The target is V-type ATP synthase subunit F from unclassified Candidatus Bathyarchaeota.

Target sequence: MLKAYVIGNKDLVLSFKLIGIPGLSVSNKEEALIALNRIIETKEAEMIFISEDLSTLIENELDAVRLKNTGFLIVEVPGRSEVKGELPSVQKLIQKILKVRV

Starting minibinder: MKASRLRRWLRRVKREIKDFLERRGGGSDDDVDEAVKLAEDILAAFIRAVKKETSDEDEEEEEKAYLLVILLIIKTIVVLVEILVKS

Every structure and every change in binding here is predicted rather than measured.

Would replacing the binder's E with M at position 16, along with E to W at position 60, be expected to help or hurt the interaction with the target?

Hurt, and badly, by prediction. In the starting design, E16 on the first helix forms a salt bridge with target R66, while E60 on the third has no steady partner. The new design cannot be placed on the target reliably, so there are no new contacts to show which replacement is responsible. The starting design is kept.

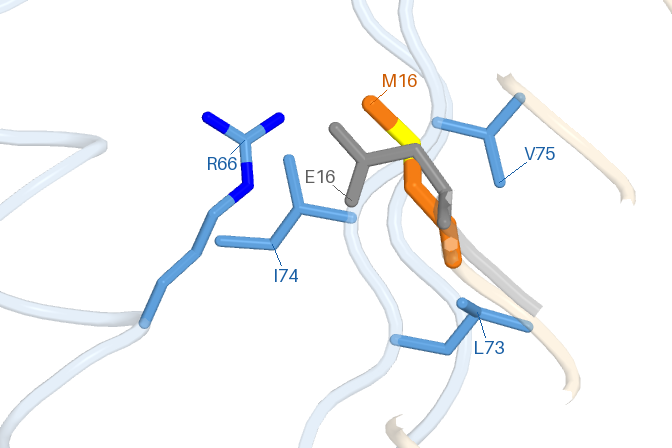
E to M at position 16 is shown with the old side chain gray, the new one orange, and target R66, L73, I74 and V75 blue. Here and below, any dashes link polar atoms that lie close in one sampled model; the text follows the consensus of the predictions, so the two can differ.

Is G to K at position 26, with E to D at position 82, likely to improve, impair or maintain predicted binding?

It likely improves predicted binding. Binder E82 only grazes target M1 and L2, whereas D82 rests against M1 and hydrogen-bonds to the backbone of L2. The shorter acid may suit the spacing there. Binder position 26, in a loop, has no steady contact either way, though an indirect contribution is possible. Both replacements are carried forward.

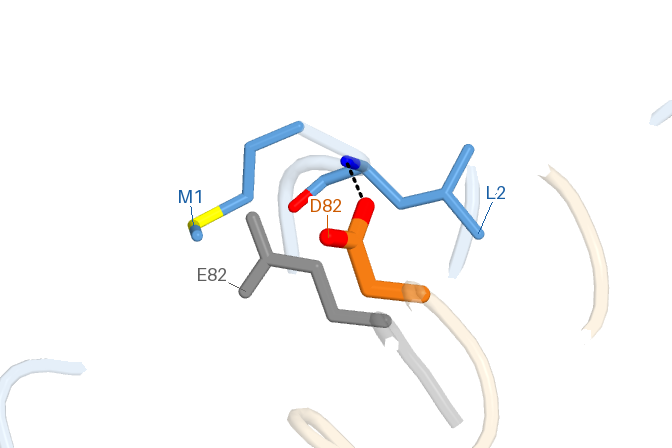
E to D at position 82 appears beside target M1 and L2.

What is the verdict on E to L at position 16, R to K at position 23 and L to M at position 67: tighter, looser or the same predicted binding?

Tighter, as modelled. Binder L16 trades the salt bridge with target R66 for nonpolar contact with target V75. Binder K23 hydrogen-bonds to the backbone of target R66, where the arginine met T70 and the backbone of F72. Binder M67 brushes target L12, where leucine had no steady partner. Covering the hydrophobic V75 plausibly helps, but the effects cannot be separated. All three join the best design so far.

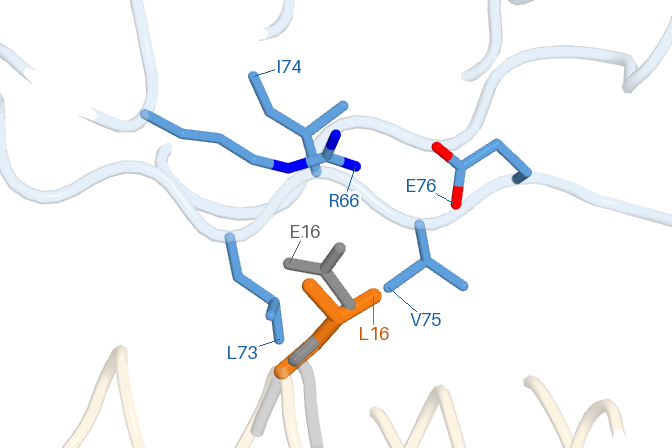
E to L at position 16 is drawn with target R66 and L73 through E76.

Would you say that F to L at position 20, K to Q at position 23 and D to W at position 82 hurt or help predicted binding?

They hurt it greatly, and the prediction gives no dependable bound arrangement. Beforehand, binder F20 lies against target G71, F72 and L73, while binder K23 and D82 hydrogen-bond to the target backbone at R66 and L2. Bulky tryptophan may fit poorly where aspartate sat, but three contacting residues change at once. None of the replacements is kept.

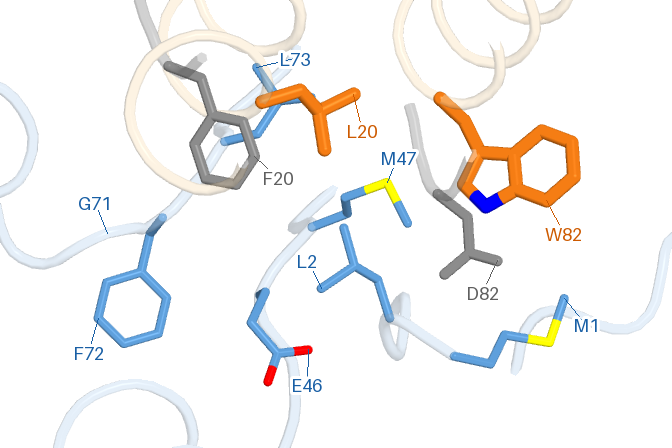
D to W at position 82 and F to L at position 20 are laid onto the earlier pose, near target M1, L2, F72 and L73.

Would L to M at position 6, L to P at position 71 and I to K at position 74 help or hurt the modelled interaction?

Hurt, by a large predicted margin, with no trustworthy pose. Binder L6 only skims target P78, but L71 covers target S15, F16 and I19, and binder I74 nestles among target F16, I19, F49 and V77. Lysine would bring a charge into that hydrophobic cluster, and proline can disturb a helix, so either could contribute. The design is set aside.

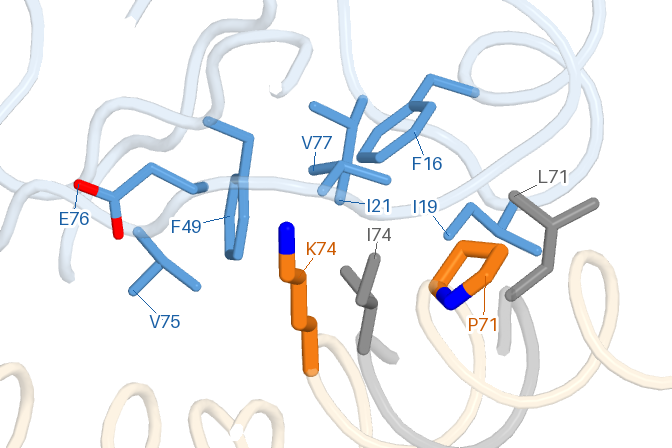
I to K at position 74 and L to P at position 71 are laid onto the earlier pose, near target F16, I19, F49 and V77.

By your estimate, does K to I at position 75, with V to M at position 81, improve, impair or maintain binding?

It likely impairs predicted binding severely, and the binder's placement becomes uncertain. Binder K75 leans on target I19 and hydrogen-bonds to its backbone, a bond that an isoleucine side chain cannot make. Binder V81 fits against target M47 and L73, where methionine may be too long. Neither explanation is tested alone, and both replacements are dropped.

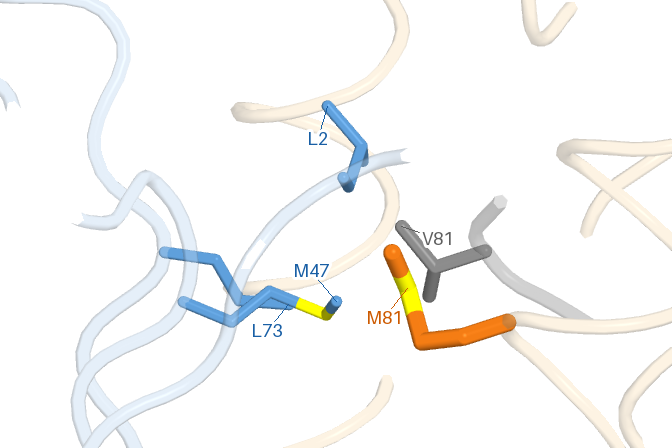
V to M at position 81 is overlaid on the earlier pose beside target L2, M47 and L73.

Is predicted binding tighter, looser or the same with M to G at position 67 and D to W at position 82?

Much looser, as computed. Binder W82 touches target M1 and L2 but lacks aspartate's backbone hydrogen bond, and nearby binder V85 loses its hold on L2. Binder G67 swaps a faint contact with target L12 for faint ones with S81 and V83, and glycine may weaken the helix. Binder R12 no longer sits near the like charge of target R66, but any relief seems too small to compensate. The best design so far stands.

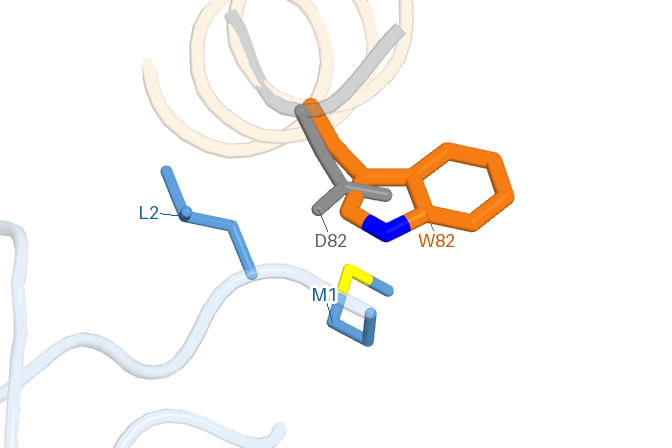
D to W at position 82 is shown by target M1 and L2, with the old binder laid onto the new pose.

Do R to I at position 5 and I to V at position 17 hurt or help predicted binding?

Neither, as the prediction is about the same. Binder I5 gives up arginine's salt bridges with target E52 and E82. Meanwhile, binder V17 settles against target L73, which isoleucine only grazed, and binder F46 gains contact with target L93. The gains may offset the loss, or the salt bridges may be worth little. Neither replacement is adopted.

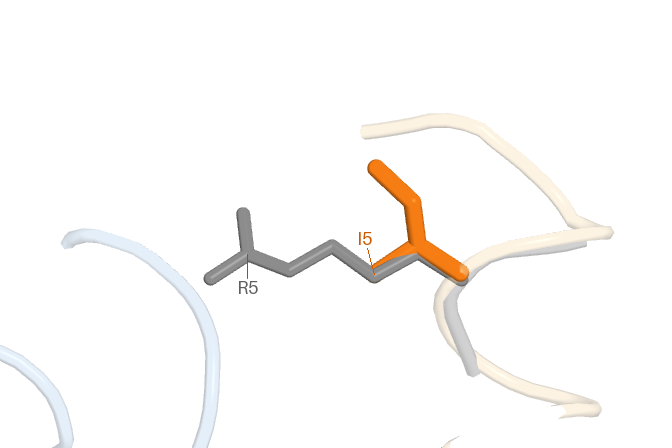
R to I at position 5 is shown in the new pose, with no target residue near enough to draw.

Would L to M at position 16, I to W at position 74 and K to M at position 86 help or hurt the predicted interaction?

Hurt, heavily, and no convincing complex is predicted. Binder L16 had rested on target V75, and binder K86 scarcely reached target M1. The likeliest trouble is at position 74, where tryptophan may be too large for the space among target F16, I19, F49 and V77, though it is not tested alone. All three are discarded.

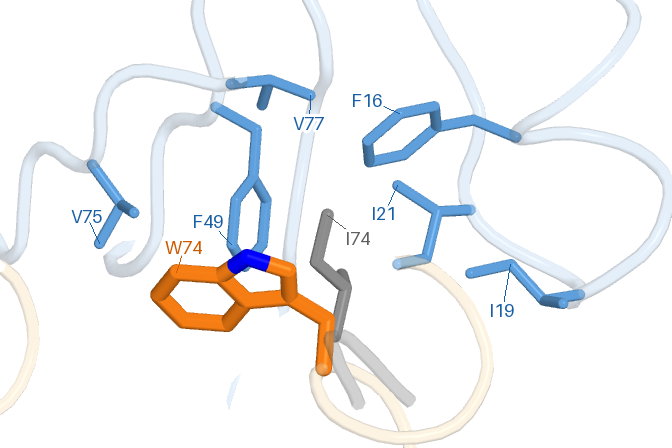
I to W at position 74 is overlaid on the earlier pose among target F16, I19, F49 and V77.

Are F to N at position 20 and M to D at position 67 expected to improve, impair or maintain binding?

They are expected to impair it. Binder N20 hydrogen-bonds to the backbone of target F72 and still touches L73, but loses the ring's broader coverage. Binder D67 gains a salt bridge with target R80. Elsewhere, binder V78 and V81 lose target M47, and binder V85 loses target L2. The new polar bonds apparently fail to repay the lost hydrophobic contact, and the design is not kept.

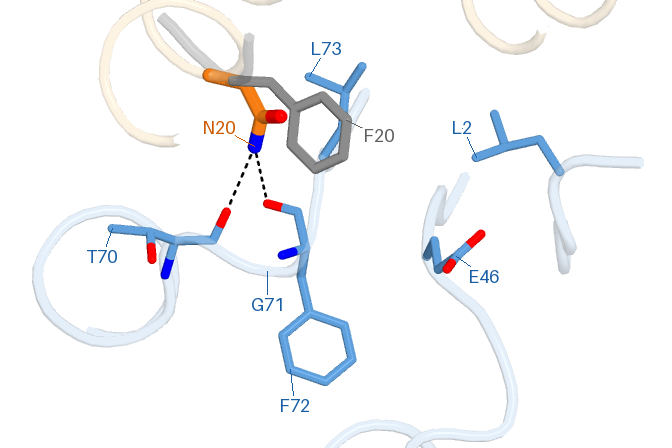
F to N at position 20 appears with target L2, E46 and T70 through L73.

What is your verdict on I to E at position 70, V to L at position 78 and D to N at position 82: tighter, looser or the same modelled binding?

Far looser, by prediction. Binder E70 keeps contact with target P78 and adds a salt bridge to R80, while binder N82 retains the backbone bond to target L2. Binder L78 keeps target M47 but exchanges F49 for A4 and I21. Binder F46 and L68 gain contacts, yet binder I74 loses target V77. The larger leucine may unsettle the central fit, although the contacts do not explain so large a drop. Nothing is carried forward.

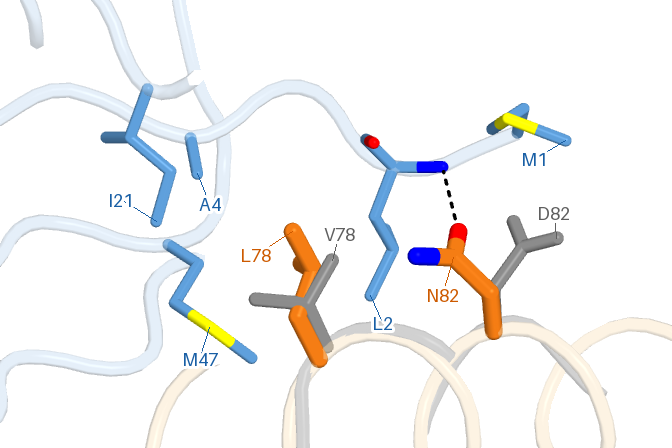
V to L at position 78 and D to N at position 82 are shown in the new pose with target M1, L2, A4, I21 and M47.

Would you say that F to L at position 20, with D to N at position 82, hurts or helps predicted binding?

Neither, with little predicted difference. Binder L20 holds target G71 and F72 but releases L73, which binder I17 picks up. Binder N82 preserves the bond to target L2, suggesting that hydrogen bonding matters more there than charge. Binder W9 and R24 gain contacts as L16 and I74 lose some. This tolerance points suspicion toward the other replacements that accompanied these two earlier. The best design so far keeps F20 and D82.

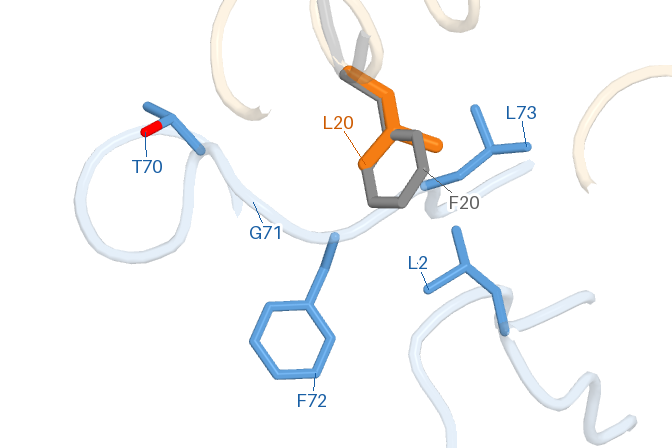
F to L at position 20 is shown in the new pose beside target L2 and T70 through L73.

Would M to S at position 1 and E to R at position 22 help or hurt the computed interaction?

Help, according to the prediction. The binder's M1 lay against target P78, whereas S1 has no steady contact, and position 22 has none before or after. The contacts therefore do not explain the gain, which might come from altered charge or helix stability. Both replacements enter the best design so far.

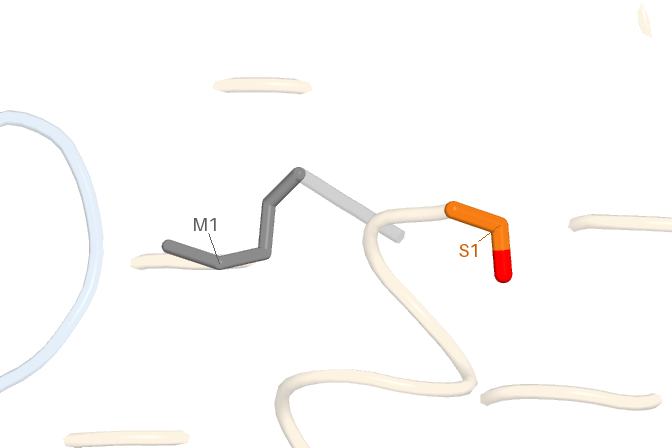
M to S at position 1 is shown in the new pose, with no target residue close enough to include.

Do you estimate that I to F at position 17 and V to L at position 85 improve, impair or maintain binding?

They likely impair predicted binding sharply. Binder F17 goes beyond isoleucine's light touch on target L73 to press on both L73 and M47, while binder L85 only grazes target L2, where valine sat firmly. Despite gains elsewhere, binder F20, I74 and V81 lose target G71, V77 and M47, respectively. Added bulk may pry apart an already close fit. Both replacements are rejected.

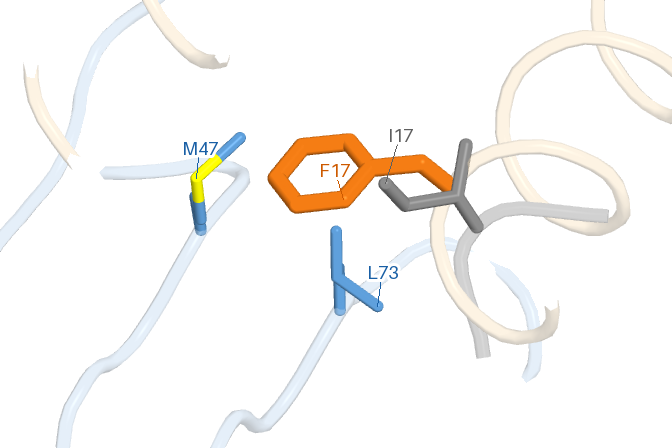
I to F at position 17 is drawn with target M47 and L73.

Do R to S at position 24, K to R at position 64 and L to P at position 71 give tighter, looser or the same predicted binding?

Looser, as modelled. Binder S24 loses arginine's hydrogen bond to the backbone of target G71, while binder R64 reaches target L87 instead of skimming K84. Binder P71 still meets target S15, F16 and I19, but binder I74 slips off I19. Proline can evidently occupy this site, though it may distort the helix, and the lost bond may also matter. The best design so far is unchanged.

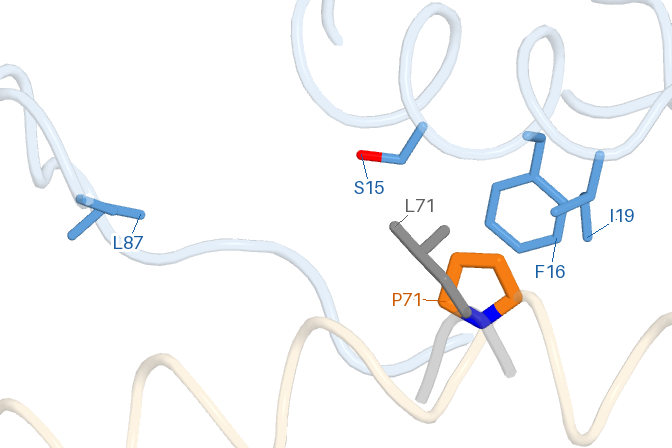
L to P at position 71 appears with target S15, F16, I19 and L87.

Do A to G at position 49, K to P at position 64 and L to F at position 71 hurt or help modelled binding?

They hurt it in the prediction, and the binder shifts on the target. Binder F71 keeps target S15 and F16 but reaches L12 in place of I19, which binder I74 also loses. Binder G49 gives up a faint contact with target V100, and binder P64 meets target L93. The larger ring may drive the shift, though glycine and proline could also weaken their helices. None is retained.

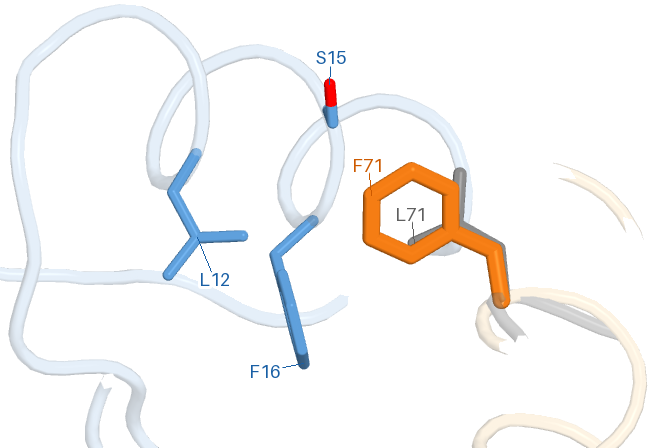
L to F at position 71 is shown in the new pose with target L12, S15 and F16.

Would A to P at position 49, E to R at position 63 and L to F at position 71 help or hurt the predicted interaction?

Hurt, by a wide computed margin. The pose shifts again, with binder F71 touching target L12, S15, F16 and I19 while binder I74 and K75 no longer rest on I19. Binder R63 brings a positive charge close to target R80, where glutamate had no steady contact, and binder P49 loses the light touch on target V100. Repulsion and a strained second helix may compound the ring's effect. These replacements are left out.

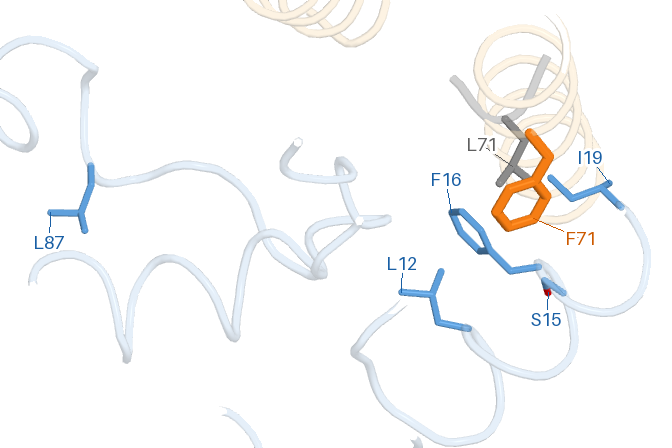
L to F at position 71 is drawn among target L12, S15, F16, I19 and L87.

The best design overall is the one that adds S1 and R22 to the earlier L16, K23, K26, M67 and D82. It is predicted to bind far better than the starting design, with a confidently modelled interface.

Final sequence: SKASRLRRWLRRVKRLIKDFLRKRGKGSDDDVDEAVKLAEDILAAFIRAVKKETSDEDEEEEEKAYMLVILLIIKTIVVLVDILVKS

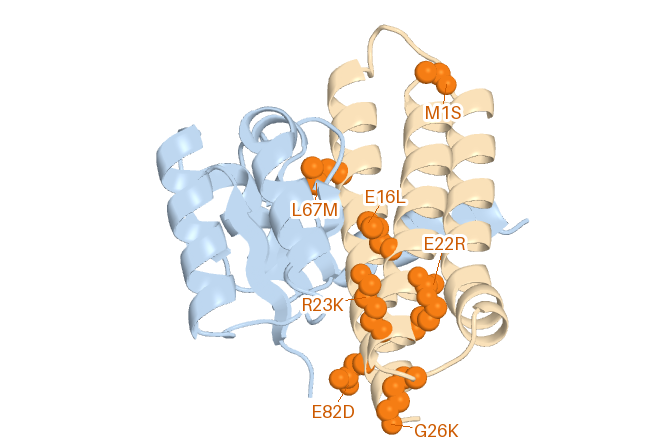
The whole final complex is shown with the target pale blue, the binder pale orange and the side chains that differ from the start as orange spheres.

The predictions favor a binder whose third helix presents modestly sized aliphatic side chains. Binder L71 and I74 cover the target patch around F16 and I19, binder V78 and V81 cover target M47, and binder I70 and V85 meet target P78 and L2. Hydrogen bonds to the target backbone flank this strip, from lysine at position 75 and a short polar residue, aspartate or apparently asparagine, at position 82. On the first helix, the favored design sets hydrophobic W9, L16 and F20 along target G71 through P78, with leucine seemingly tolerated at position 20 and binder R24 bonding to the backbone of G71.

The predictions disfavor designs that add bulk at positions 17, 71, 74, 78, 81, 82 or 85, put a charge at position 74, or bring proline or glycine into the helices, although each of these comes bundled with other replacements. Overall, they favor preserving the close hydrophobic fit over gaining salt bridges at its edge.